User: How can a small helical binder grip a surface where exposed nonpolar side chains lie among many acidic ones? The target is a helix-turn-helix transcriptional regulator from Haloarculaceae, possibly one domain of it.

Target: MATDTKPEDPSDEAHVTDEHVLVSVLGDHPKTKILATFVGNPEMDFNVTEIADYANLKRDTVYKYLDTLKGWGLIEETRRVGNSQMYALNTENDANEAFAKFEWELLTHLGDKEQAGELDDQNNPLP

Starting minibinder: HPPSKLEFQQMMPLRVKTYYEYLRIKKEKGLPLTKEERERVVSMLENAKNLDEMIEISKEILAAQ

Structure prediction before any mutation:
């Protein structure tokens, strides 16, 4: 099987897919996928290749938006590993905390609607 | 002890990942997802006071499936 299959490390649960609730609700935009990656893994730092893999994006796309997110103070540079710059979530920025809380409230709200029979298969972002 | 900012930030995605995994296991195994059980799982995750508790609650929820 000739594939461009992503590495098994990191785990499949760590990747941001098109079915991720934040992507479904806010739109399939690279900034959403990148932010979801960092907010979902606040203890990690990543180089650009790793961001691309976790966010399910091409490296060129990550380069295009990473400086903007850094400039907004949502993501920060941490260390260099060889020639690679590493990046991590800016955990001191309360907007990141609010974003993570938003995701939880959204998931539980949608769970309530599903239980009430108010979501159909075409519009159900839950796993 | 109250969690540090980083510890608190780690709790948030762990709660989300636990809930996603809970739902995935139910669907994959064809197990019923009752309103009562779902609400109990949500309540357990919302009541964790620190990262250690969140980790233990996550393990408990997922092991019960």
């Amino acid at each position: 099987m000739a594939t461009d299959t992503k590495p098994e490390d990191p785990s499949d649960e760590a990747h941001v897919t098109d079915e991720h609730v934040l992507v479904s609700v806010l739109g399939d935009h690279p900034k959403t996928k990148i932010l979801a990656t960092f907010v979902g893994n606040p203890e990690m730092d990543f180089n650009v290749t790793e961001i691309a893999d976790y966010a399910n994006l091409k490296r060129d796309t990550v380069y295009k938006y990473l400086d903007t997110l850094k400039g907004w103070g949502l993501i920060e540079e941490t260390r260099r590993v060889g020639n690679s710059q590493m990046y991590a979530l800016n955990t001191e920025n309360d907007a990141n905390e609010a974003f993570a809380k938003f995701e939880w409230e959204l998931l539980t709200h949608l769970g309530d609607k599903e239980q009430a029979g108010e979501l159909d298969d075409q519009n159900n972002p839950l796993p | 002890h109250p969690p540090s900012k980083l510890e608190f930030q780690q709790m948030m995605p762990l709660r989300v990942k636990t809930y996603y995994e809970y739902l995935r296991i139910k669907k994959e195994k064809g197990l019923p997802l009752t309103k009562e059980e779902r609400e109990r799982v949500v309540s357990m995750l919302e009541n964790a006071k620190n990262l250690d508790e969140m980790i233990e609650i996550s393990k408990e929820i997922l092991a019960a499936q």

Advisor: It has to cover the nonpolar patches while leaving charges paired or solvated. Binder helix 1 runs from the target's P42 loop across A100, W104 and L107 to P127, while helix 2 meets target W104, T108 and D112. The structures, and every verdict on whether binding rises, falls or holds, are computed rather than measured.

User: What does Q9F do in helix 1?

Advisor: It is predicted to boost binding and becomes the running best. Phenylalanine keeps glutamine's contacts with target P42, T91 and E97 and adds L89 and N96. The ring probably fills this partly nonpolar patch better, although binder K17 loses its hydrogen bond to target N41.

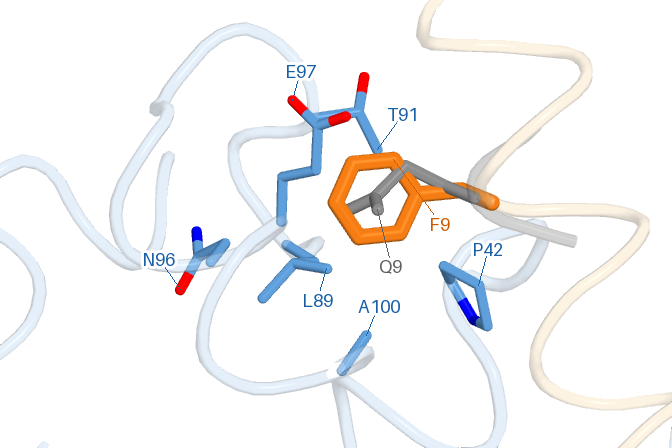
Q9F beside target P42, L89, T91 and E97, with the old side chain gray, the new one orange and target residues blue. These views use one predicted model apiece and draw its polar contacts as dashes; the text counts only contacts that most of the models share.

User: And adding P13A, one turn along?

Advisor: Predicted affinity increases, making Q9F+P13A the running best. Alanine touches target G40 and P42 just as proline does, and binder L6 now reaches target P42 and E43, though binder K5 loses its salt bridge to target D94. Restoring a backbone NH plausibly makes the helix more regular.

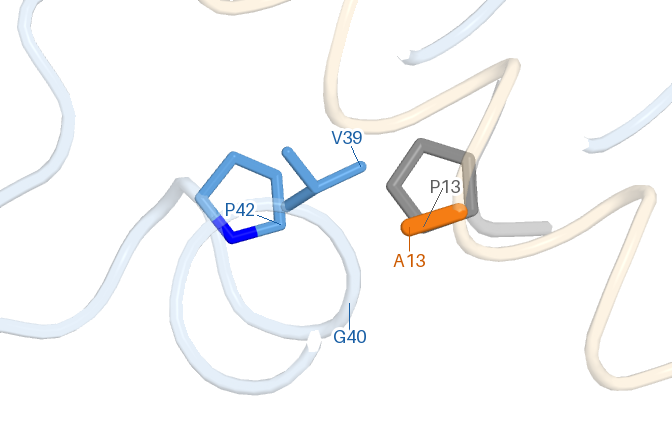
P13A near target V39, G40 and P42.

User: What about E46Y in helix 2?

Advisor: This mutant is inferior by the score. Glutamate lies against target W104 and hydrogen-bonds to it, whereas tyrosine only grazes it. The bulky ring may fit poorly beside the indole.

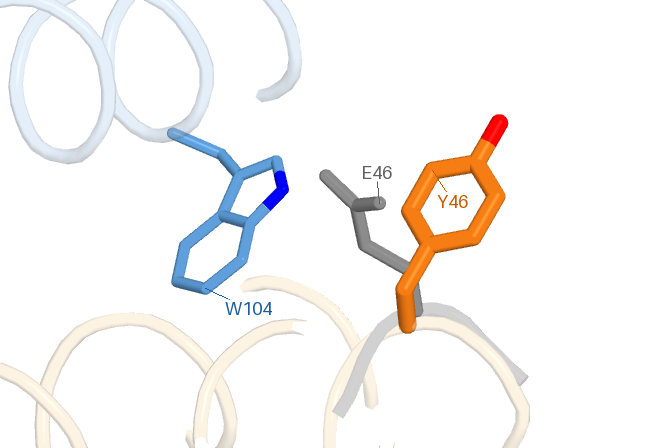
E46Y beside target W104.

User: R38M, in the same helix?

Advisor: Predicted affinity decreases sharply. Arginine touches target G111 and Q115 and forms a salt bridge with D112. Methionine finds no lasting partner in this mutant, and the binder docks differently, so the loss cannot be assigned to one contact.

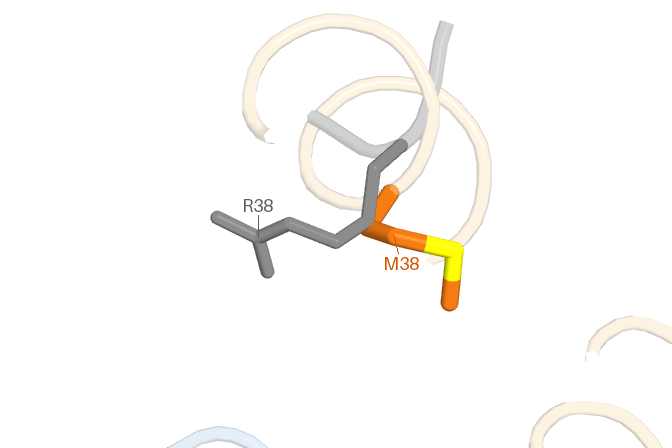
R38M, with the old binder overlaid on the new pose and no target residue close enough to draw.

User: How does R15M fare in helix 1?

Advisor: Predicted binding is essentially unchanged, so the running best stands. Both side chains rest on target W104, suggesting that a flexible hydrocarbon stretch serves here without the positive charge.

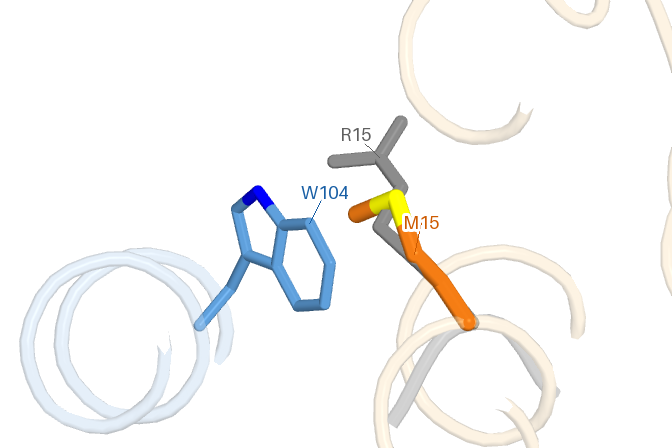
R15M beside target W104.

User: And R38P?

Advisor: It is predicted to bind far more weakly. The contacts with target G111, D112 and Q115 vanish as the binder adopts another orientation. Proline may also distort helix 2.

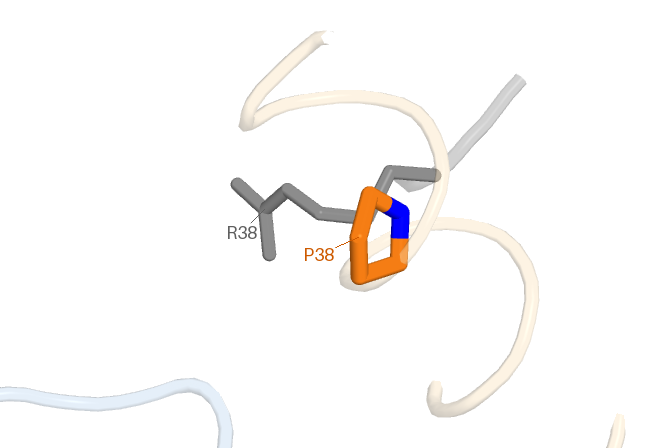
R38P, with the old binder superimposed on the new pose and no target residue nearby.

User: What happens with R15M+V16A?

Advisor: The pair is about level with the running best by the score and is not kept. Methionine still meets target W104, but alanine only brushes E103, W104 and L107, which valine covers. New contacts, such as binder Y19 with target T108, may compensate.

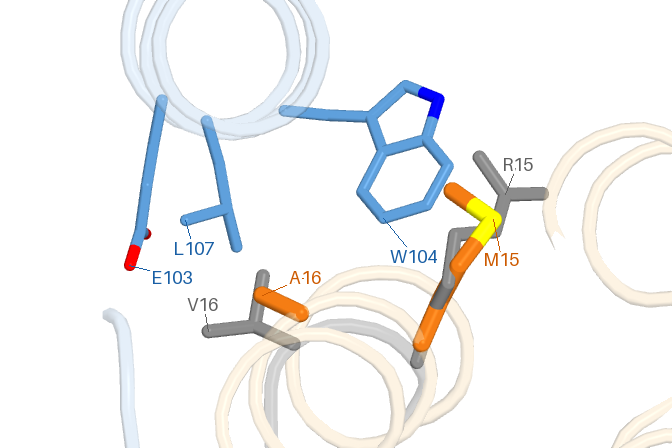
R15M+V16A near target E103, W104 and L107.

User: L6N+R15W, both in helix 1?

Advisor: Together they are predicted to diminish binding greatly. Asparagine trades leucine's contacts with target P42 and E43 for a hydrogen bond to T91. Tryptophan reaches target W104 and L107, while binder Y19 loses target W104. Crowding among the rings is possible, but neither substitution is tested alone.

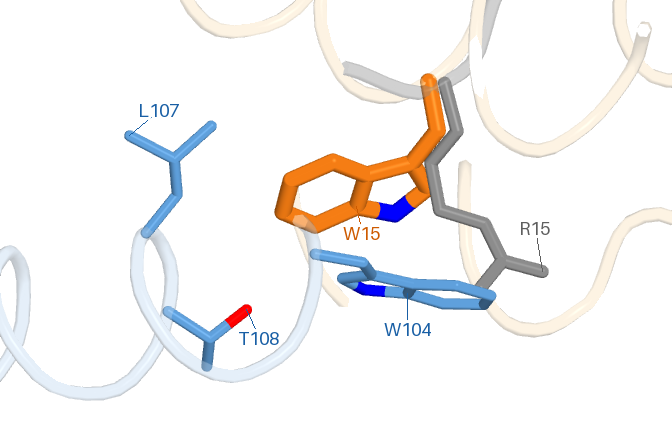
R15W near target W104, L107 and T108.

User: What about L6Q?

Advisor: Predicted affinity holds steady, and leucine stays. Glutamine replaces packing against target P42 and E43 with a hydrogen bond to the P42 backbone, apparently an even exchange.

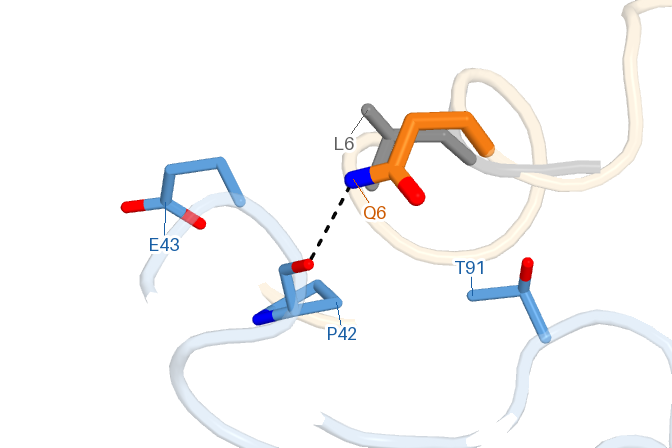
L6Q near target P42, E43 and T91.

User: And R15E?

Advisor: This mutant is far inferior by the score. Binder position 15 loses target W104, and the binding arrangement changes. Since neutral methionine is tolerated, the likely trouble is a shorter, negative side chain facing an acidic target.

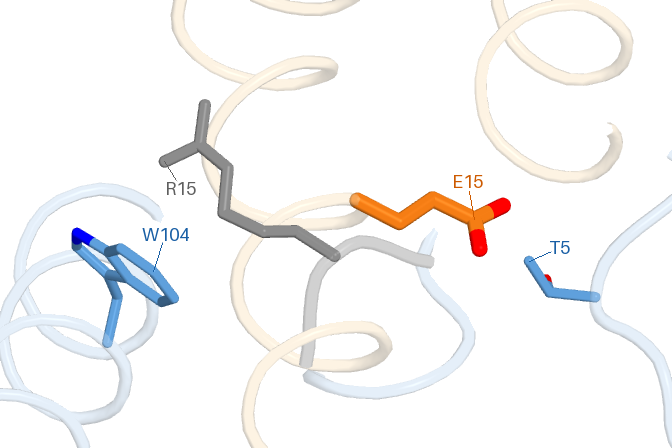
R15E with target T5 and W104.

User: What does F9Y+L23G do to helix 1's grip?

Advisor: Predicted affinity decreases steeply. The binder shifts, and tyrosine lies against target L107 and P127, away from phenylalanine's patch around P42. Glycine loses leucine's contacts with target L126 and P127. A hydroxyl can be costly to bury and glycine can loosen a helix, so either could be responsible.

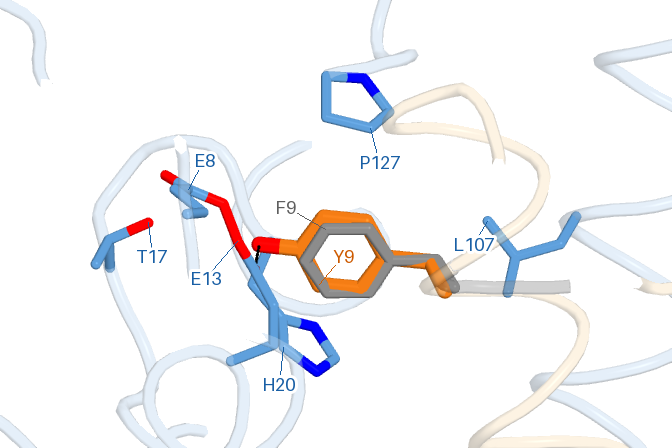
F9Y near target H20, L107 and P127, with the old binder overlaid on the new pose.

User: How about E46I?

Advisor: There is no clear change in predicted binding, so glutamate remains. Isoleucine gives up the hydrogen bond but stays against target W104, and removes a negative charge near target E105. Set beside tyrosine's result, this suggests that close contact matters more than the hydrogen bond.

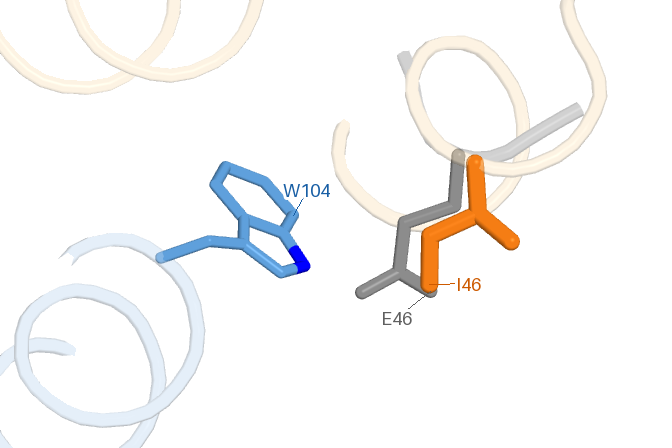
E46I beside target W104.

User: And R38Q?

Advisor: The mutant is predicted to bind much more weakly. Glutamine is polar but cannot reproduce arginine's salt bridge with target D112. It holds no consistent contact, and the binder settles differently.

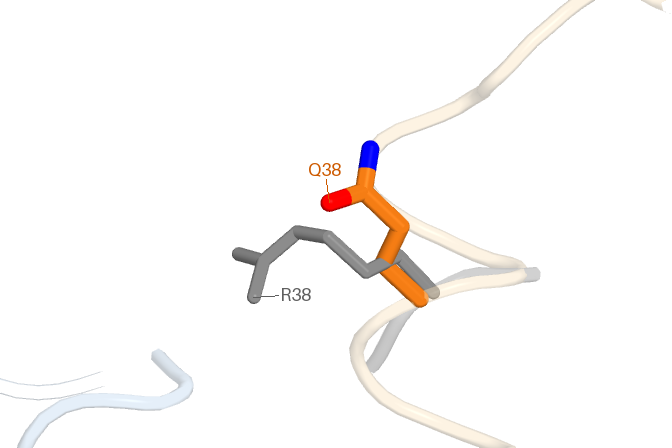
R38Q, with the old binder laid over the new pose and no target residue in range.

User: What comes of L6F+F9M?

Advisor: It roughly ties the running best by the score and is not carried forward. Binder F6 touches target E43 and T91 instead of P42 and E43. Binder M9 keeps the old ring's partners except target L89, and binder K5 regains its salt bridge to target D94. Another sizeable nonpolar side chain thus seems acceptable at position 9, at least in this pairing.

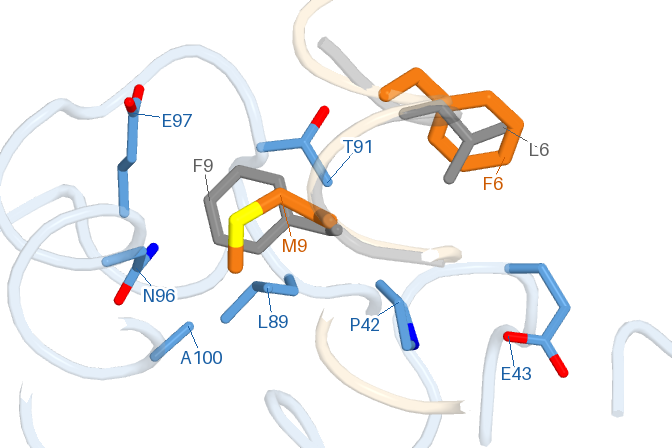
L6F+F9M near target P42, E43, L89 and T91.

User: F9P?

Advisor: That substitution is predicted to diminish binding. Proline retains target P42 and T91 but loses L89, N96, E97 and A100. It probably underfills the patch and may disturb the helix, as binder K5 and L6 also lose contacts.

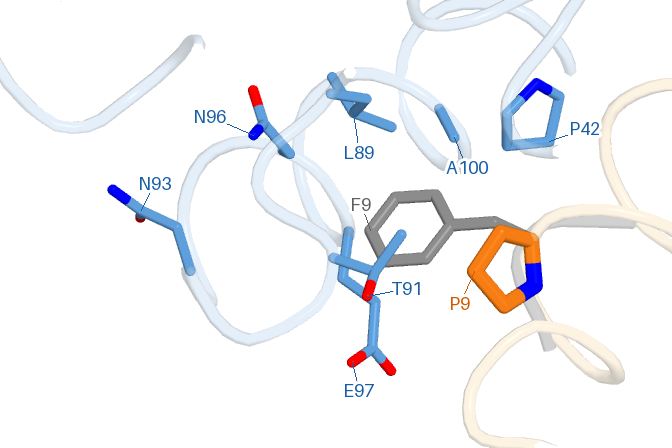
F9P near target P42, L89, T91 and E97.

User: And V16F?

Advisor: Predicted affinity stays about the same, and valine is retained. The ring keeps target E103 and L107 and gains H20 and V21, but leaves W104. The extra bulk seems merely to redistribute contact.

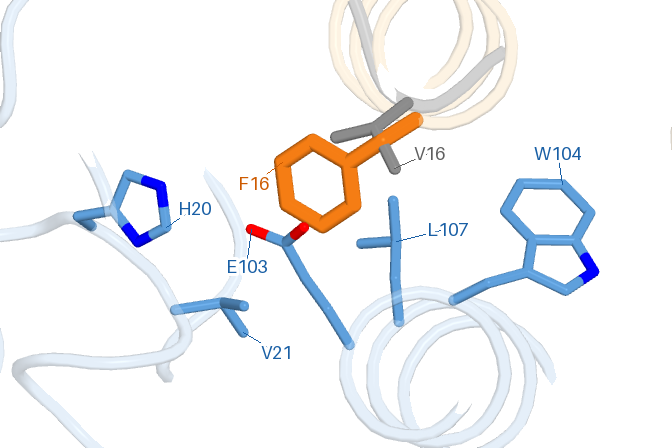
V16F near target H20, V21, E103, W104 and L107.

User: What about R15M+R38M?

Advisor: This mutant is predicted to bind more tightly and becomes the running best. Binder M15 keeps target W104, while binder M38 rests against target G111 and Q115 without arginine's salt bridge. Binder Y19 gains target T108, binder Y20 gains target E19, and binder K27 hydrogen-bonds to the backbone of target P127.

Alone, R15M is neutral and R38M far inferior by the score, so the gain belongs to the combination, and the salt bridge is not indispensable. The contacts do not explain this interdependence.

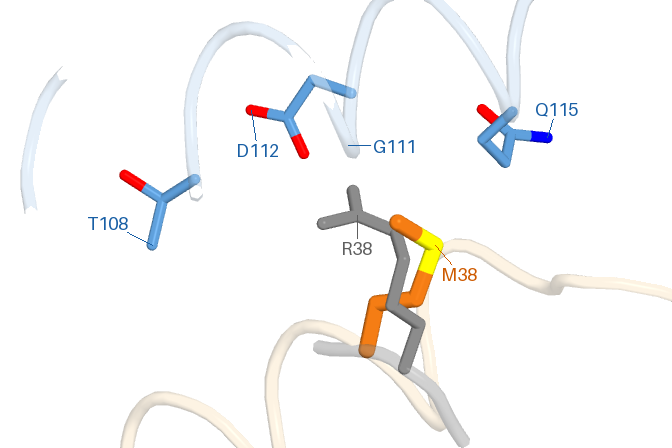
R38M near target T108, G111, D112 and Q115.

User: Which design is best overall, and what does this target want?

Advisor: Q9F+P13A+R15M+R38M is far superior to the start by the score, with a confidently predicted interface.

Its sequence: HPPSKLEFFQMMALMVKTYYEYLRIKKEKGLPLTKEEMERVVSMLENAKNLDEMIEISKEILAAQ

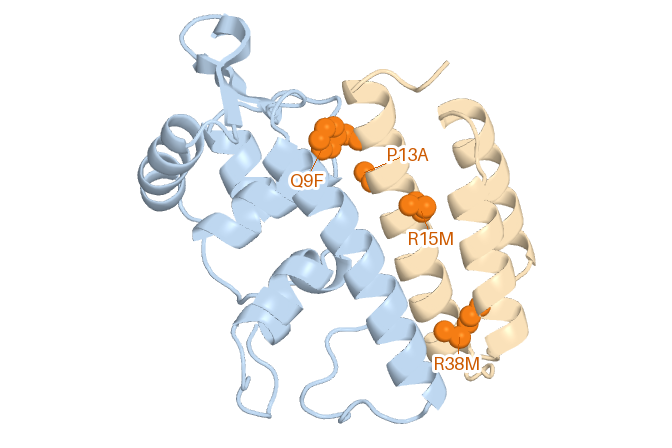
The whole final complex, with the target pale blue, the binder pale orange and side chains that differ from the start as orange spheres.

The predictions favor a large nonpolar side chain at binder position 9, against target P42, L89 and A100, and alanine over proline at binder position 13. Around target W104, they favor a long, flexible side chain at binder position 15 and one that stays in close contact at 46, such as glutamate or isoleucine. Binder M12, Y19 and Y20 also line the interface but are untested, while positions 6 and 16 tolerate some variety.

At binder position 38, the predictions favor arginine when R15 is present, but prefer methionine at both. They disfavor replacing R38 alone with methionine, glutamine or proline, as well as proline at 9, glutamate at 15, tyrosine at 46, and the pairs L6N+R15W and F9Y+L23G.